The site on this MarR family transcriptional regulator poses a problem of charge. It is crowded with arginine, lysine and glutamate side chains and offers little nonpolar surface, so a binder has to compensate for the water it strips from them.

Target sequence: MSESPPVEAVVHVAQFRAALRRFMRTSEQIARASGLTPQRYLLLLMIKGAADGSERSTVTELSERLQLAQSTVTELVRRAEEVGLVEREQSTEDGRVALLGLTTEGERRLAKSFTRLEPERAALREMLEHLDAETATA

Starting design, an 89-residue helical minibinder: SERREILRRRDRELYRVVREKLRRLRELRAAGASPEEIREARRAAEEAYDEALEKHAKYVEELGIDDEDPVVDEFVKIAARVMPEILSQ

All structures and binding outcomes here come from computation, not measurement. Every change is made in the binder, and each variant is compared with the parent, meaning the best design so far.

## Variant 1

Leu53→Met + Asp67→Glu is expected to weaken binding. In helix 2, Leu53 rests against target Arg109, whereas methionine meets target Gly35. In the loop that follows, Glu67 keeps the aspartate's salt bridge to target Arg32 and its contact with target Thr37. The shifted packing may be the cost, but neither change is tested alone.

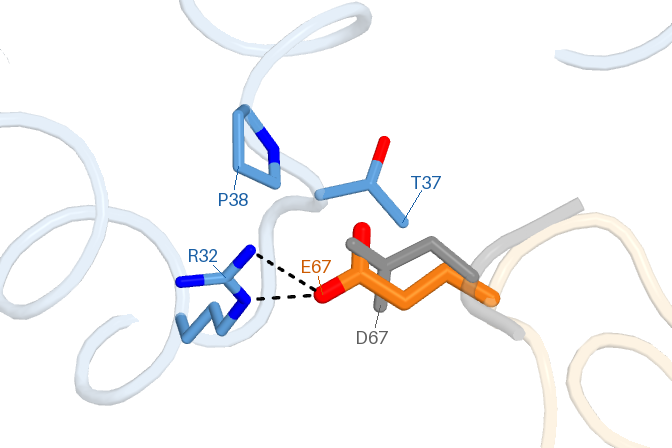
Asp67→Glu, with the old side chain gray, the new one orange, and target Arg32, Thr37 and Pro38 blue. Each close-up shows one of several predicted models, with close polar atoms joined by dashes; the text counts only contacts that most of the models share.

## Variant 2

The Val76→Ile variant's predicted affinity stays about level with the parent's. Both side chains sit against target Val83 from helix 3, so the extra carbon apparently adds nothing useful. The parent keeps valine.

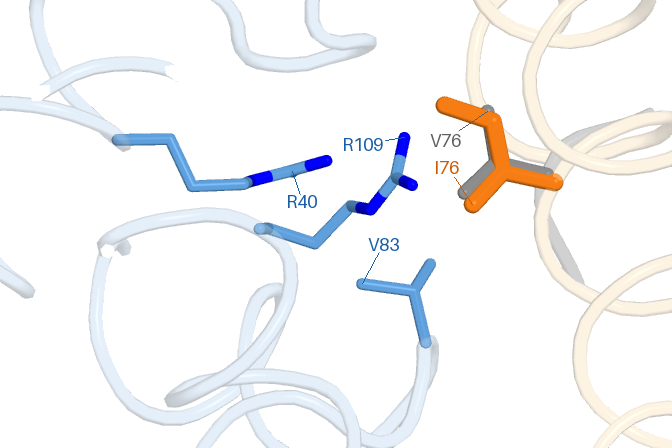
Val76→Ile beside target Arg40, Val83 and Arg109.

## Variant 3

With Glu54→Ala, the binder's modelled hold on the target stays much the same. This helix 2 glutamate lies against target Ala33 and forms salt bridges with target Lys112 and Arg116, while alanine only grazes Ala33. Those bridges seem dispensable, perhaps because water competes well for them. The change is not kept.

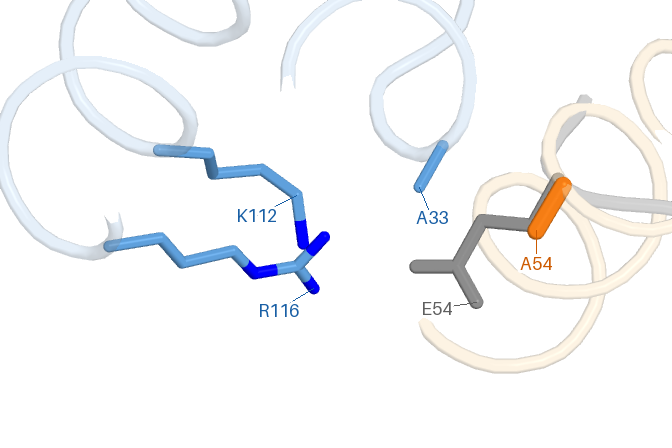
Glu54→Ala with target Ala33, Lys112 and Arg116.

## Variant 4

For Leu53→Glu + Asp69→Ala, the interface is predicted to bind far worse, and no reliable placement emerges. In the parent, Leu53 leans on target Arg109 and loop residue Asp69 only brushes target Arg79. Putting a charge at a packing position could be costly, though the loop change may contribute too.

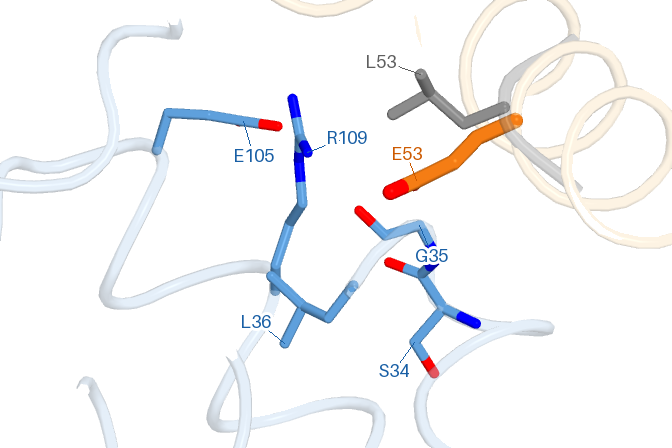
Leu53→Glu laid onto the parent's pose, near target Gly35, Glu105 and Arg109.

## Variant 5

Lys77→Phe is expected to weaken binding greatly. The helix 3 lysine lies along target Glu82 and pairs with its charge, whereas phenylalanine hardly touches it. An aromatic ring cannot replace that salt bridge, which probably explains the loss.

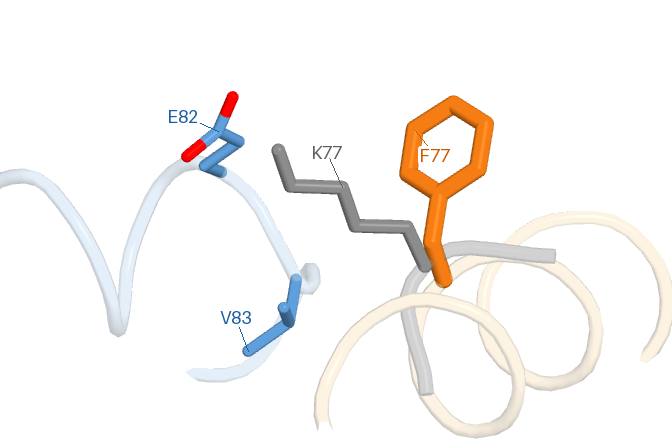
Lys77→Phe next to target Glu82 and Val83.

## Variant 6

The Glu46→Asn + Glu68→Leu variant's predicted affinity sinks far below the parent's. Glu46 in helix 2 has a salt bridge to target Arg108, and Glu68 in the loop holds target Arg79 by a salt bridge and a backbone hydrogen bond. With both charges gone, the binder cannot be placed with confidence, and either loss could be responsible.

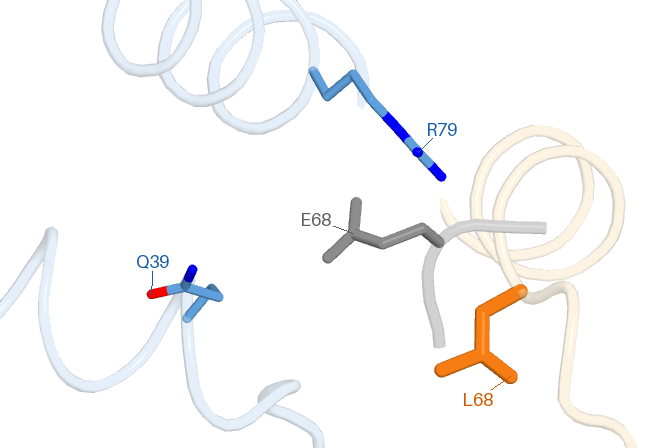
Glu68→Leu superimposed on the parent's pose, with target Gln39 and Arg79.

## Variant 7

With Asp50→Thr + Glu54→Asn, the modelled hold loosens sharply, leaving no dependable pose. These helix 2 acids face a basic patch, Asp50 pairing with target Arg108 and Lys112, and Glu54 with target Lys112 and Arg116. Since alanine is tolerated at 54, suspicion falls on losing Asp50, although asparagine may carry its own penalty.

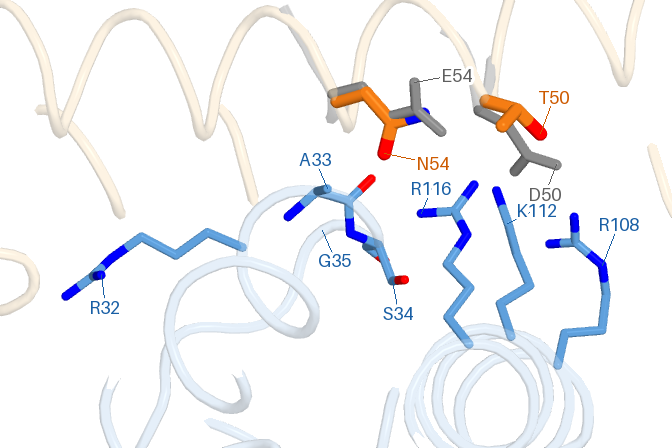
Asp50→Thr + Glu54→Asn laid onto the parent's pose, near target Ala33, Arg108, Lys112 and Arg116.

## Variant 8

For Glu68→Tyr + Ala80→Trp, the computed interface binds worse. Tyrosine keeps the backbone hydrogen bond to target Arg79 and reaches target Gln39 and Leu76, but gives up the salt bridge. Tryptophan in helix 3 extends alanine's contact with target Val83 to target Gly84 and Glu105.

Elsewhere, binder Ala57 and Glu61 gain interactions with target Arg32, while binder Met83 leaves target Glu105. The added contacts apparently do not repay the losses.

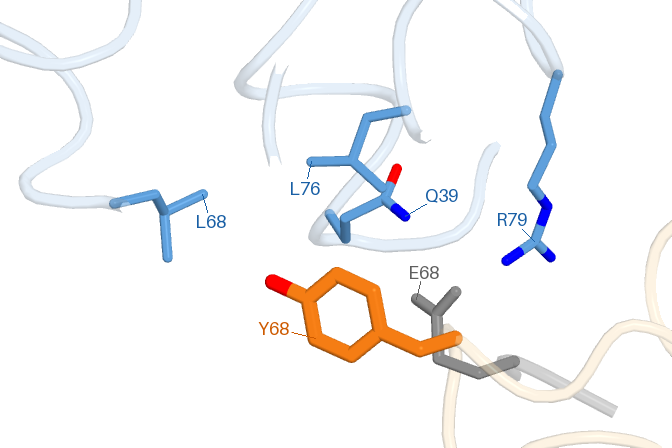
Glu68→Tyr among target Gln39, Leu68, Leu76 and Arg79.

## Variant 9

Asp67→Asn + Leu87→Val is expected to weaken binding severely, and the binder adopts a different pose. Residue 67 trades target Arg32 and Thr37 for target Gly35 and a backbone hydrogen bond to target Arg116. Residue 87 in helix 3, formerly just grazing target Thr104, now meets target Arg22, Phe23 and Thr26. Losing the loop's salt bridge to Arg32 may help dislodge the binder, but the pair leaves that open.

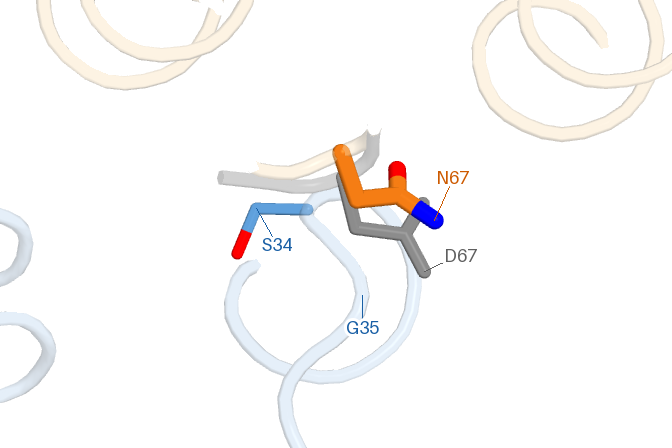
Asp67→Asn near target Ser34 and Gly35, with the parent laid onto the new pose.

## Variant 10

The Asp73→Leu variant's predicted affinity falls far below the parent's, with no trustworthy pose. From helix 3, Asp73 bridges target Arg40 and Arg79 while touching target Val83. Leucine is similarly branched but offers the arginines no countercharge, suggesting that this carboxylate is an anchor.

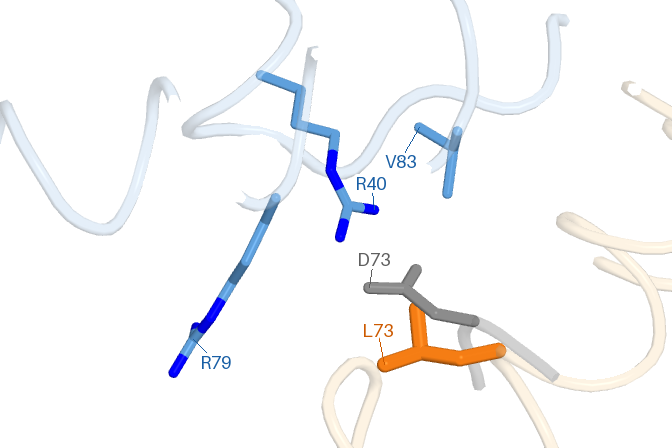
Asp73→Leu with target Arg40, Arg79 and Val83.

## Variant 11

With Glu54→Asp, the modelled hold becomes much looser. The shorter acid loses the bridges to target Lys112 and Arg116 and scarcely reaches target Ala33. Alanine gives up the same contacts without penalty, so they do not explain this result. Aspartate's poor helix propensity is one possibility.

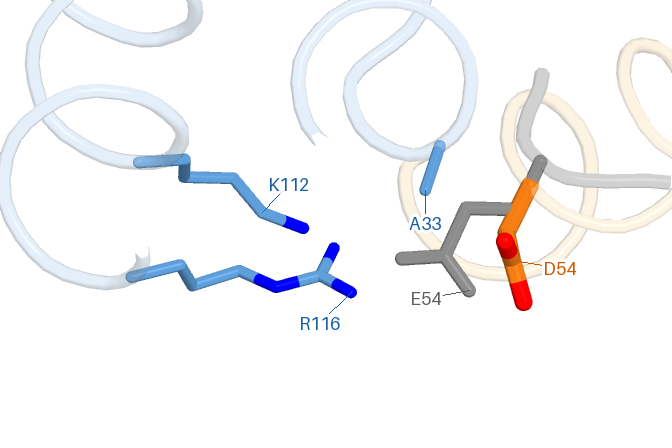
Glu54→Asp beside target Ala33, Lys112 and Arg116.

## Variant 12

For Leu53→Ala, the interface is predicted to bind worse. Where leucine presses against target Arg109, alanine only skims it and target Gly35. Binder Tyr49 also loses its hydrogen bond and packing with target Glu105, so leucine's bulk may support its neighbour a helical turn away.

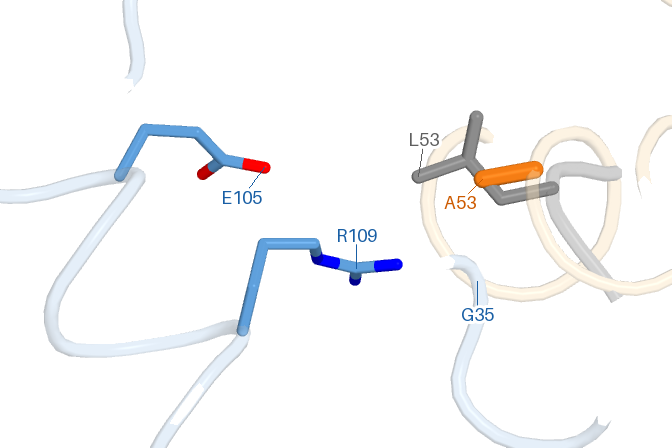
Leu53→Ala with target Gly35, Glu105 and Arg109.

## Variant 13

Asp67→Phe + Ile78→Glu is expected to weaken binding. Phenylalanine lies against target Arg32 but cannot form the salt bridge, and position 78 in helix 3 has no steady target contact either way. Binder Glu68 picks up target Thr37, while binder Glu46 and Glu54 lose packing against target Arg108 and Ala33, respectively. The missing bridge is a plausible cause, as is an effect of Glu78 on the fold.

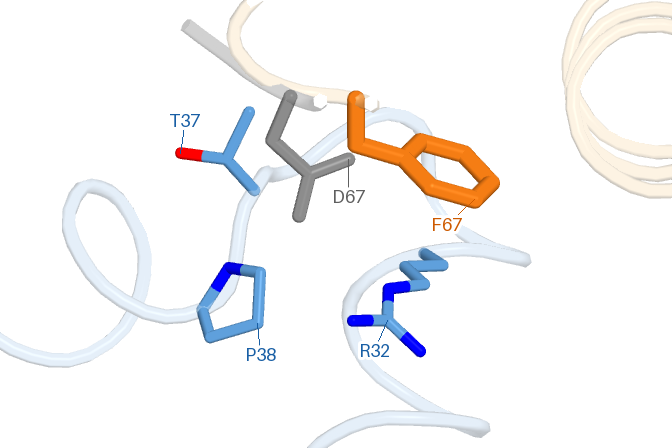
Asp67→Phe near target Arg32, Thr37 and Pro38.

## Variant 14

The Val76→Gln variant's predicted affinity rises above the parent's. Glutamine preserves the contact with target Val83 and adds a hydrogen bond to target Arg109. Isoleucine makes no real difference here, so the gain probably comes from the longer reach and polar tip. This variant becomes the parent.

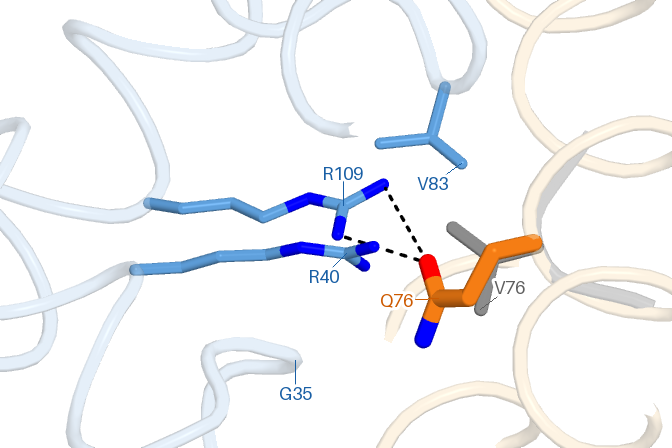
Val76→Gln among target Gly35, Arg40, Val83 and Arg109.

## Variant 15

With Glu68→Leu alone, the modelled hold loosens greatly. The backbone hydrogen bond to target Arg79 survives and binder Glu61 gains contact with target Arg32, but the salt bridge to Arg79 disappears. This points to the charge at 68, whose loss may also contribute in variants 6 and 8.

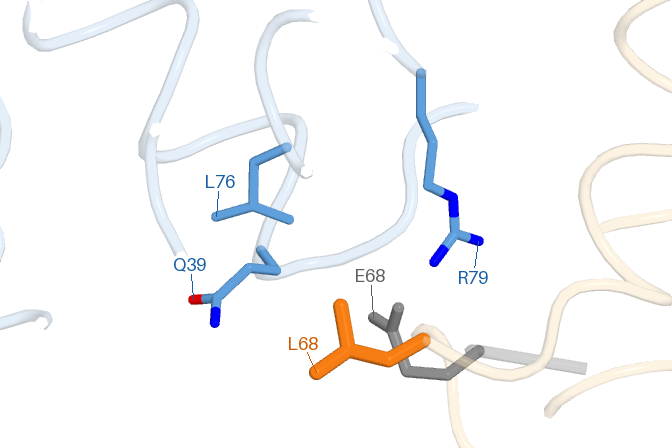
Glu68→Leu beside target Gln39, Leu76 and Arg79.

## Variant 16

For Ala57→Ser, the computed interface binds about as well as before. Serine in helix 2 stays against target Arg32 and adds a hydrogen bond to its backbone. That bond may merely replace one with water, and the parent keeps alanine.

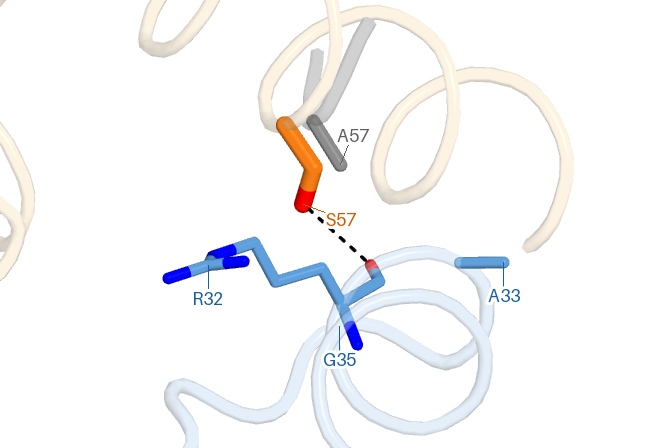
Ala57→Ser with target Arg32, Ala33 and Gly35.

## Variant 17

Ala80→Met + Met83→Glu is expected to weaken binding. In helix 3, Met80 keeps contact with target Val83 and adds target Gly84, while residue 83 loses its contact with target Glu105. Glu83 might be repelled by that acid, or bulk at 80 might be unwelcome, as variant 8 also allows.

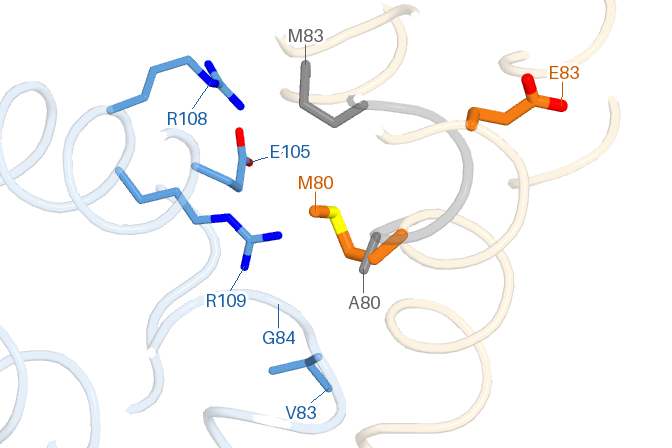
Ala80→Met + Met83→Glu near target Val83, Gly84, Glu105, Arg108 and Arg109.

## Variant 18

The Glu68→Asp + Met83→Ile variant's predicted affinity climbs above the parent's. Aspartate retains both the salt bridge and the backbone hydrogen bond to target Arg79. Ile83 gives up methionine's contact with target Glu105 and finds no steady replacement.

Nearby, binder Lys77 gains target Val83, binder Ala80 shifts from target Val83 to Gly84, and binder Arg81 hydrogen bonds to the backbone of target Glu81. Helix 3 seems to seat better, though neither change can take sole credit. Both carry forward.

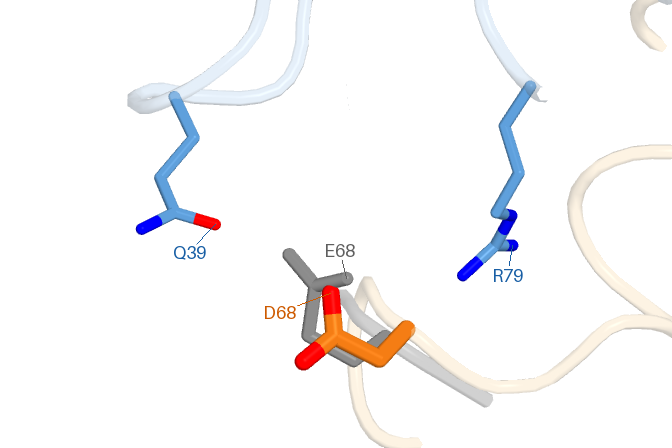
Glu68→Asp with target Gln39 and Arg79.

## Variant 19

With Tyr49→Phe + Asp73→Glu, the modelled hold loosens. Lacking the hydroxyl, Phe49 loses hydrogen bonds to target Glu105 and Arg109 and most of its packing against target Glu105 and Arg108. Glu73 still pairs with target Arg40, but leaves target Arg79 and Val83 and approaches the like charge of target Glu82.

Binder Glu46 and Asp67 gain contacts with target Arg108 and Arg32, respectively, while binder Asp68, Lys77 and Ala80 lose some of theirs. Either change could account for the decline, and neither is kept.

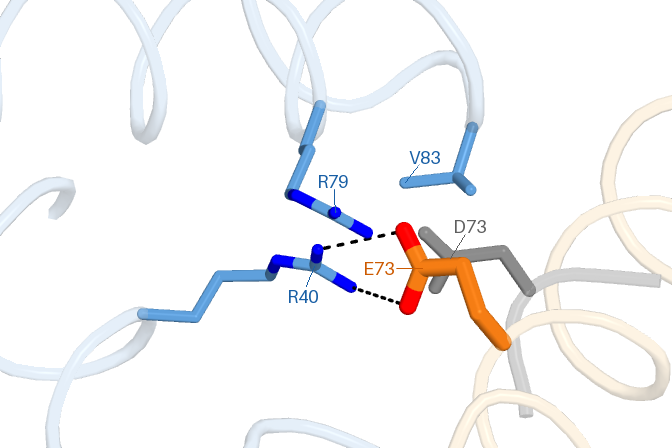
Asp73→Glu beside target Arg40, Arg79 and Val83.

## What the predictions favor

The best design is variant 18, carrying Glu68→Asp + Val76→Gln + Met83→Ile. It is predicted to bind far better than the start, with a confidently modelled interface.

Final sequence: SERREILRRRDRELYRVVREKLRRLRELRAAGASPEEIREARRAAEEAYDEALEKHAKYVEELGIDDDDPVVDEFQKIAARVIPEILSQ

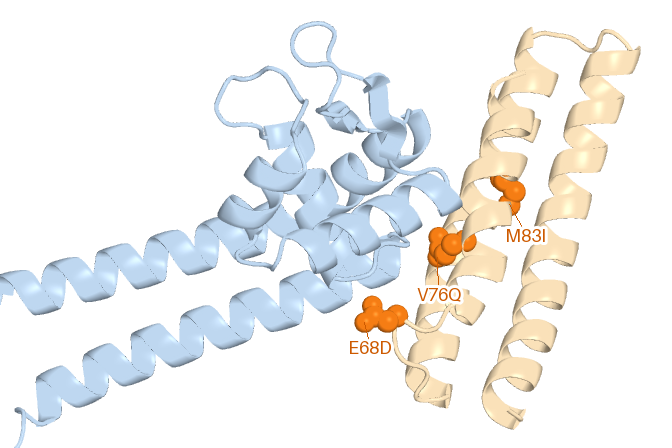
The final complex, with the target pale blue, the binder pale orange, and the side chains that differ from the start as orange spheres.

The predictions favor well-placed acids facing the target's arginines. The clearest cases are binder Asp73, between target Arg40 and Arg79, and an acid at binder position 68, also facing Arg79. Binder Asp67 against target Arg32 and binder Asp50 against target Arg108 and Lys112 look valuable too, although that evidence comes from paired changes. At target Glu82 the charges reverse, and binder Lys77 supplies the partner.

Around target Arg109, the favored binder side chains combine packing with hydrogen bonding: leucine at 53, glutamine at 76 and probably tyrosine at 49. Binder position 54 tolerates alanine, and 57 accepts serine.

The changes to avoid are hydrophobic replacements at binder positions 68, 73 and 77, a cut back to alanine at 53, and aspartate at 54. Large residues at 80 are also suspect, though never tested alone. In these models, extra contact is generally a poor trade for a well-placed charge.